# Fitting a nanobody to a Selenomonadales cytotoxin

How does a binder cover an oily surface that has charges along its edge? This site on a cytotoxin from Selenomonadales poses that problem: its helices and neighboring strands present leucines, isoleucines and valines alongside arginine and glutamate. Nonpolar groups gain from being hidden from water, while charged groups need either water or a partner.

Target sequence: MPKISRSDKFIKELRKLVGKGVLTIEQVEKFLRLIEENPRHPSLRIKKIQGTADIFEASVNMSVRVSFQYIKPDTVYLRNIGEHDMTLKRP

Starting nanobody: EVQLVESGGGLVQPGGSLRLSCVGSGRTSSILYMGWYRQAPGQEPEFLARILLGVFPEYADSVKGRFTISRDLAKSTVYLQMDYLKPEDTAVYYCNAELIRRGEEAWGQGTQVTVSS

Predicted complex (target, then binder):
Amino acid sequence: MPKISRSDKFIKELRKLVGKGVLTIEQVEKFLRLIEENPRHPSLRIKKIQGTADIFEASVNMSVRVSFQYIKPDTVYLRNIGEHDMTLKRP
Amino acid sequence: EVQLVESGGGLVQPGGSLRLSCVGSGRTSSILYMGWYRQAPGQEPEFLARILLGVFPEYADSVKGRFTISRDLAKSTVYLQMDYLKPEDTAVYYCNAELIRRGEEAWGQGTQVTVSS
């Protein structure tokens, strides 16, 4: 099972999204559980972000995405969380 | 509102272990951190541990390696496993939740831990 780490920026962005009402803490917790236990689950819709060498995107809900990297040997590093277009522009 | 209820405190001999539990109820979807503090008589409260989003633990230096925080993802429950207990760990232990809105938090009523021969 992967280790999960996160940027400080990820936490700041998460607070803003919850304050806007487009994300709940429960949704993030369920997302993190999927990353740990079933990272190939189709609802995550993992794909590489075009224009990057090693940054990927996953879905938290219909409008909110997380950008992340795989860090050897076993870590998923969460970079940003945002509404769909934000994570593509600022991976 | 969020309500927190602690359990698992008691009397234990030096070198022993206890596991504290904290069950949250109410608007638990607003909880960003759950964690633990303790307070001995006549002293300021001391931060021990907290867990962000159920997966990112943080510990005070005084308890690293002896205390472990974890969360039951199916329940709004956080645990504090306390190993190698010492007499100086004697205190009332409080569960705390930090909410997504800054400055908002909830506290449990506390559970007594006494480490004594």

Every structure and binding outcome here is computed, and none is measured. Numbering runs sequentially along each chain rather than by an antibody scheme. Each step alters the current lead and is judged against it; replacements always refer to the nanobody, whose binding loops are CDR1, CDR2 and CDR3.

## CDR1, CDR2 and the target's helices

What does L32F, in CDR1, do to the starting design?

Prediction: It greatly strengthens modelled binding and becomes the current lead. The leucine only grazes target L14, R15 and I25, whereas phenylalanine rests against all of them, and binder L99 gains a backbone hydrogen bond to target R15. The larger ring probably fills space that leucine leaves open.

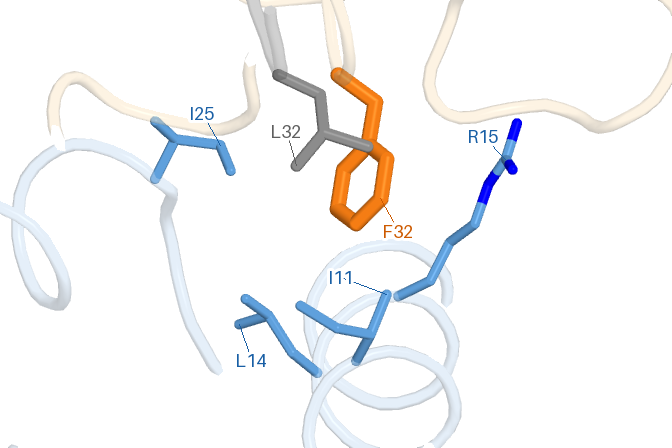
L32F beside target I11, L14, R15 and I25, with the old side chain gray, the new one orange and target residues blue. Here and below, any dashes link polar atoms that lie close in one sampled model; the text goes by what most predictions agree on, which may be fewer bonds.

How does L53W+E98A, in CDR2 and CDR3, fare?

Prediction: It is a far poorer predicted binder. Tryptophan reaches target L14 and V18 but leaves target L32, while alanine gives up the glutamate's salt bridge to target R15. Binder L52 also loses target I11. Crowding, the lost charge pair or both could be responsible.

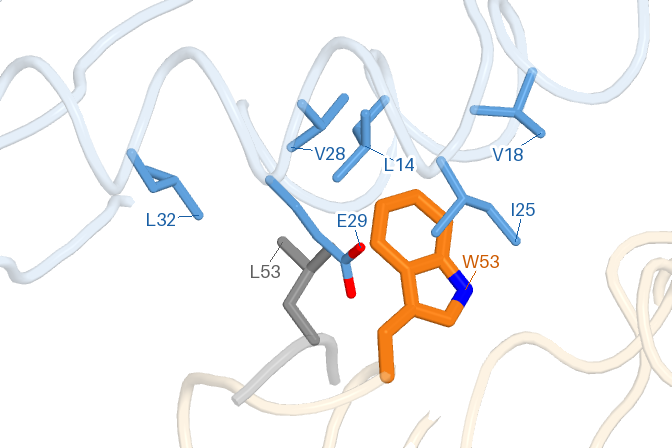
L53W with target L14, V18, I25, V28 and L32.

What follows from F32Y+Y33L, both in CDR1?

Prediction: The pair underperforms badly in silico. Tyrosine 32 hydrogen-bonds to target R15 but loses target L14, and leucine 33 gives up a faint touch on target I11 and R15. Binder L99's backbone hydrogen bond also disappears. A new polar bond may be poor compensation for nonpolar burial.

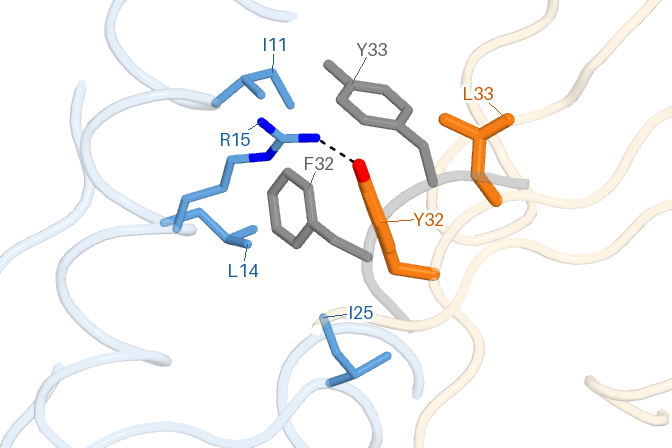
F32Y+Y33L near target I11, L14, R15 and I25.

## CDR2, CDR3 and the edges of the site

How does V55M+I100E+R102Q, spanning CDR2 and CDR3, compare?

Prediction: It is expected to weaken binding. Methionine settles against target I4 and L32, and glutamine removes a positive charge beside target R15, both seemingly reasonable changes. Glutamate, however, takes over isoleucine's place against target V18. A charge on that oily surface is a plausible cost, though it is not tested alone.

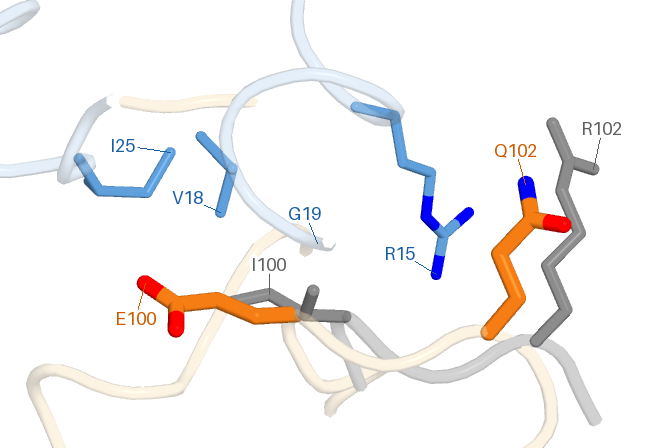
I100E+R102Q near target R15, V18, G19 and I25.

What happens with L52Y+L53P+F56E in CDR2?

Prediction: This is a much poorer predicted binder, with no reliable placement on the target. In the current lead, binder L52 meets target I11, binder L53 meets target I25, V28 and L32, and binder F56 covers target I4, S5 and R6. Adding a hydroxyl, a backbone constraint and a charge may disrupt this largely nonpolar face.

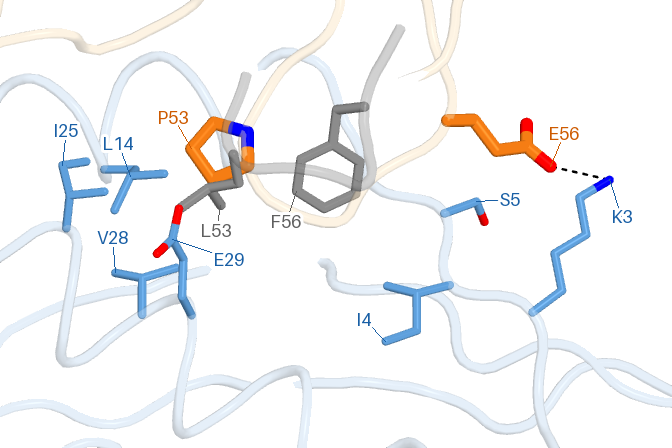
F56E+L53P with target I4, S5, L14, I25 and V28.

And L53V+F56I+E58R, in the same loop?

Prediction: The combination is computed to be harmful. The shorter valine keeps target I25 but loses V28 and L32, and isoleucine trades target S5 for L32. Arginine turns a salt bridge with target R6 into an encounter between positive charges. Both shorter reach and repulsion could contribute.

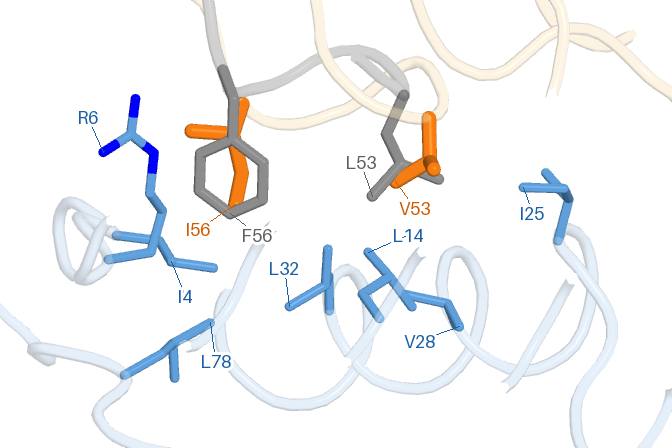
F56I+L53V with target I4, R6, I25, V28 and L32.

What comes of L52F+L99F+I100V, across CDR2 and CDR3?

Prediction: It outperforms the current lead in silico and takes its place. Leucine 52 meets only target I11, while phenylalanine extends to L14, I25 and V28 as well. Phenylalanine 99 keeps the backbone hydrogen bond to target R15, and valine 100 adds another while staying against target V18. The ring's wider coverage is an appealing explanation, but this step cannot divide the credit.

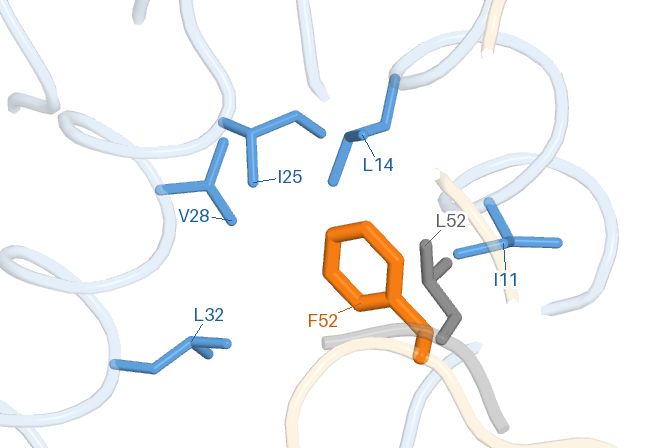
L52F among target I11, L14, I25 and V28.

How does S29F+F56Y+V100W, a replacement in each loop, fare?

Prediction: It is expected to weaken binding severely, and the complex has no trustworthy arrangement. Beforehand, binder S29 skims target I25, binder F56 lies against the target's strand and its F10 and I11, and binder V100 meets target V18. Every side chain grows, so crowding is possible, but no new contacts can be read to check this.

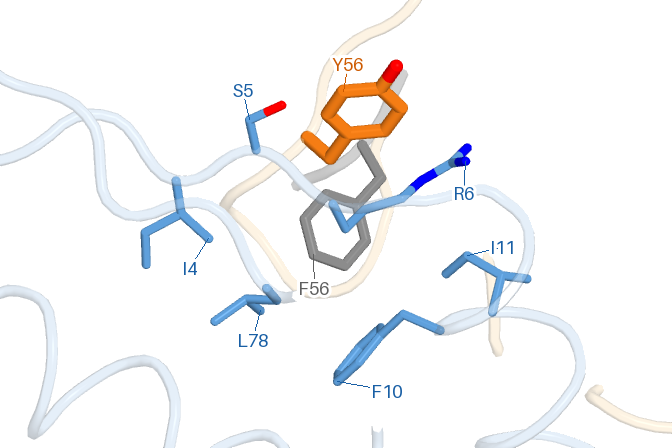
F56Y near target I4, S5, R6, F10 and I11.

What does F52W+F56W+E58K do in CDR2?

Prediction: It is a poorer predicted binder. Tryptophan 52 exchanges target I25 for L32. Tryptophan 56 hydrogen-bonds to the backbone of target I4 and reaches target L32 and L78, but lysine abandons the salt bridge to target R6. Binder F32 and L53 lose contacts too, suggesting that the bigger rings may displace their neighbors.

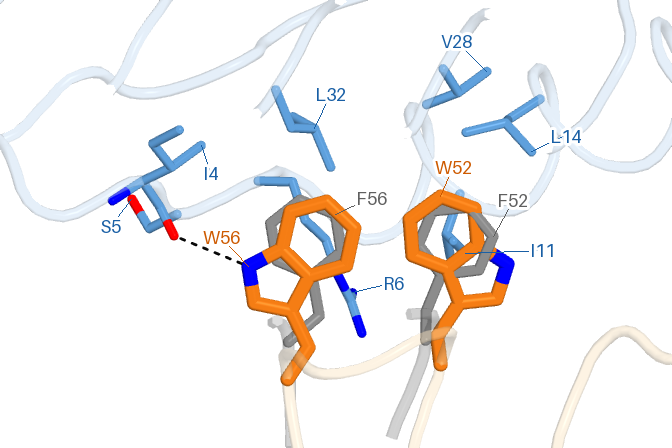
F56W+F52W with target I4, R6, I11, L14, V28 and L32.

## Loop positions in and around the contact surface

What about G54A+E104D, in CDR2 and CDR3?

Prediction: The pair is predicted to be helpful and becomes the current lead. Neither position touches the target consistently, before or after, and binder F32, F52 and F56 each shed a contact. The contacts do not explain the gain; an effect on loop shape is only a guess.

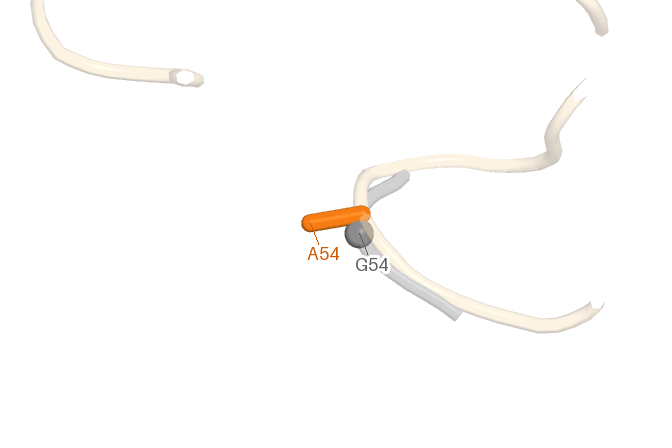
G54A, with no target residue close enough to be drawn.

How does S29D+V100D, in CDR1 and CDR3, compare?

Prediction: It underperforms in silico. Aspartate 29 skims target I25 just as serine does. Aspartate 100 stays against target V18 but loses valine's backbone hydrogen bond to target R15. As with the earlier glutamate, an acid here gains no salt bridge and may be costly to draw out of water.

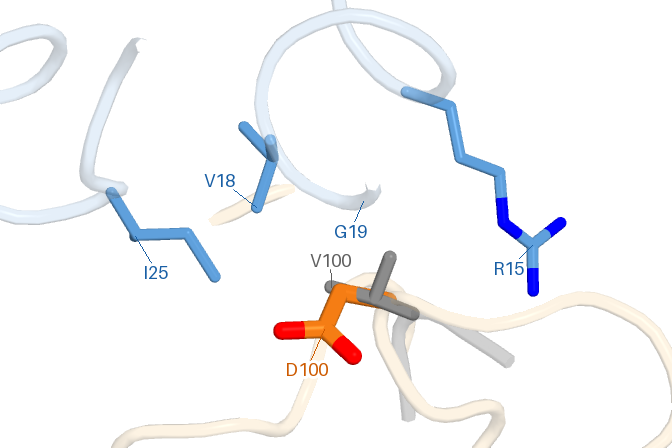
V100D near target R15, V18, G19 and I25.

What results from F32R+L53F+E58D, across CDR1 and CDR2?

Prediction: Modelled binding is far weaker, and no dependable binding arrangement emerges. Arginine puts a positive charge where binder F32 meets target I11, L14 and the already positive R15. Phenylalanine enlarges the side chain beside target I25, V28 and E29, and aspartate shortens the partner of target R6. Any of these could contribute.

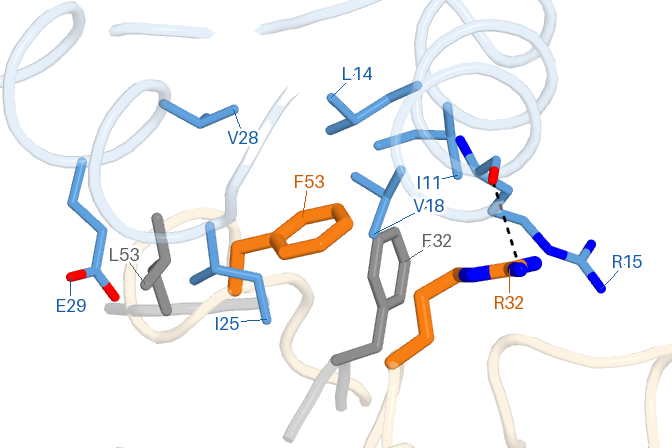
L53F+F32R with target I11, L14, R15, I25, V28 and E29.

## The aromatic positions facing target I11 and its neighbors

What does Y33R+F52P do to CDR1 and CDR2?

Prediction: It is expected to be very harmful. Where tyrosine lightly touches target I11 and R15, arginine brings its positive charge near R15. Proline loses the phenylalanine's hold on target L14 and V28 and only brushes I11. Repulsion and an underfilled surface probably combine.

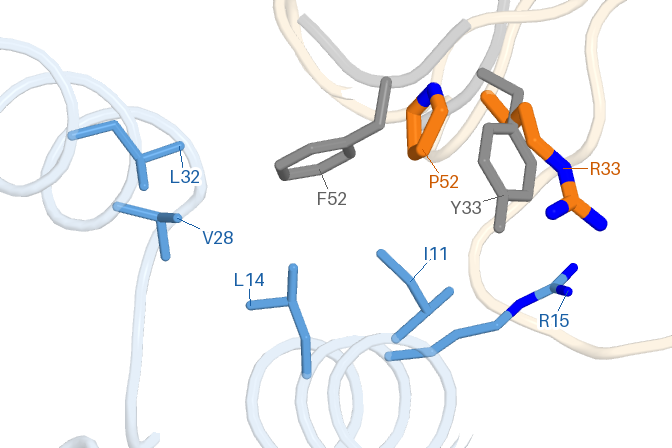
F52P+Y33R near target I11, L14, R15 and V28.

What happens with F52L alone, in CDR2?

Prediction: The design is a poorer predicted binder. Leucine retains target I11 but loses L14 and V28. This reversal isolates position 52: phenylalanine is preferred here, probably because it spans both helical stretches of the site. That supports a role for L52F in the earlier gain.

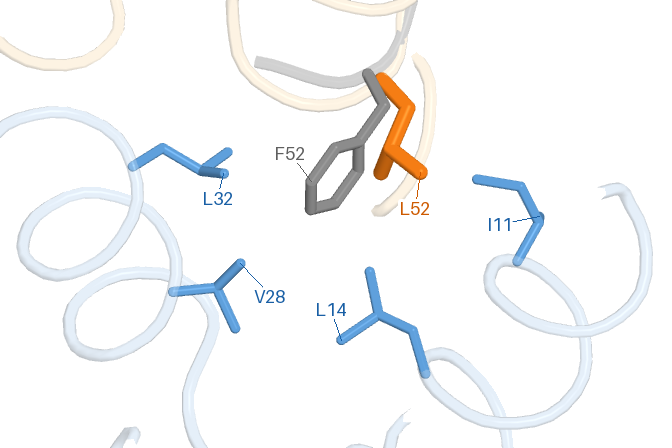
F52L with target I11, L14, V28 and L32.

How does F32Y+F56W, in CDR1 and CDR2, fare?

Prediction: It underperforms by a wide margin in silico. Tyrosine loses target I11 and L14, lying against R15 and I25 instead. Tryptophan moves off target I4 and S5 toward F10, I11 and L78. Both designs with tyrosine 32 lose target L14, hinting that the hydroxyl is unwelcome there, although each carries another replacement.

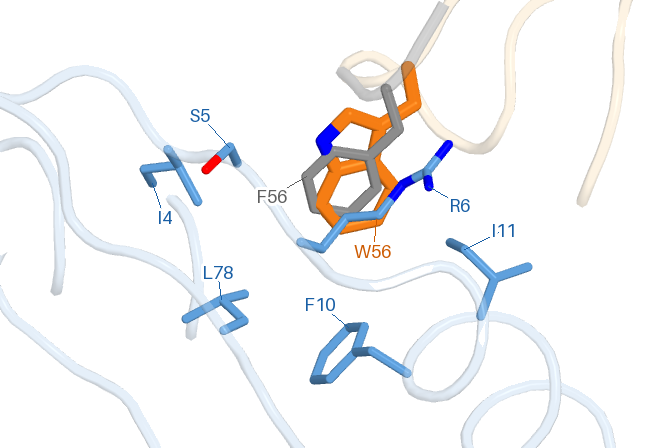
F56W with target I4, S5, R6, F10, I11 and L78.

And S30G+F32L+Y33E, all in CDR1?

Prediction: These are expected to weaken binding greatly. Glycine, like serine, hardly meets the target, and glutamate loses tyrosine's light contacts. Leucine keeps target R15 but releases I11 and L14, while binder F52 loses target L14 and V28. This agrees with the opening step and suggests that the ring at 32 helps seat its neighbor.

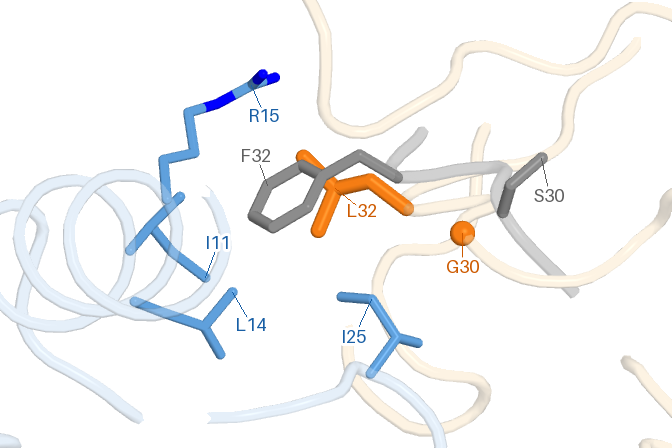
F32L+S30G near target I11, L14, R15 and I25.

## What this target wants

The best design carries L32F+L52F+G54A+L99F+I100V+E104D. It is a far better predicted binder than the start, and its interface is modelled with confidence.

Final nanobody: EVQLVESGGGLVQPGGSLRLSCVGSGRTSSIFYMGWYRQAPGQEPEFLARIFLAVFPEYADSVKGRFTISRDLAKSTVYLQMDYLKPEDTAVYYCNAEFVRRGDEAWGQGTQVTVSS

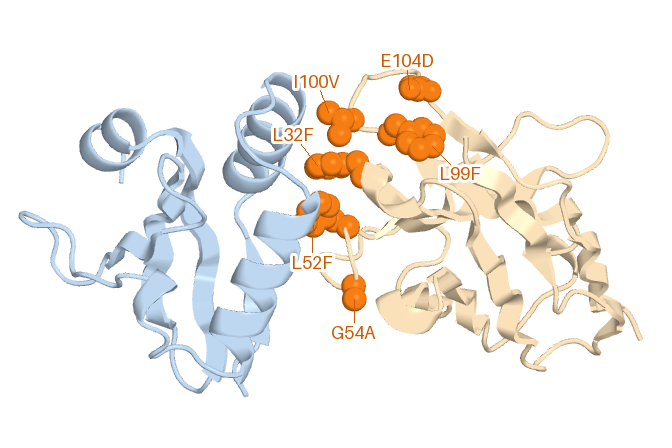
The whole final complex, with the target pale blue, the binder pale orange and side chains that differ from the start as orange spheres.

The predictions most clearly favor phenylalanine at binder positions 32 and 52, together covering target I11, L14, V28 and part of R15. Each outperforms leucine in a single-replacement comparison.

The remaining preferences rest on combined replacements and are less certain. They favor leucine at binder 53 against target I25 and V28, phenylalanine at binder 56 over target I4, S5 and R6, and a modest nonpolar side chain at binder 100 beside target V18. At the charged edge, they favor binder E58 paired with target R6 and binder E98 paired with target R15, which also hydrogen-bonds to the backbone of binder 99 and 100. Binder A54 and D104 are retained without a clear structural reason.

The predictions argue against hydroxyls or charges at binder 32, acids at binder 100, prolines at binder 52 or 53, and new positive charges near the target's arginines. Extra bulk is no general remedy either, since every design that introduces tryptophan is a poorer predicted binder. They favor nonpolar side chains sized to the helical surface, with acidic partners for the arginines along its edge.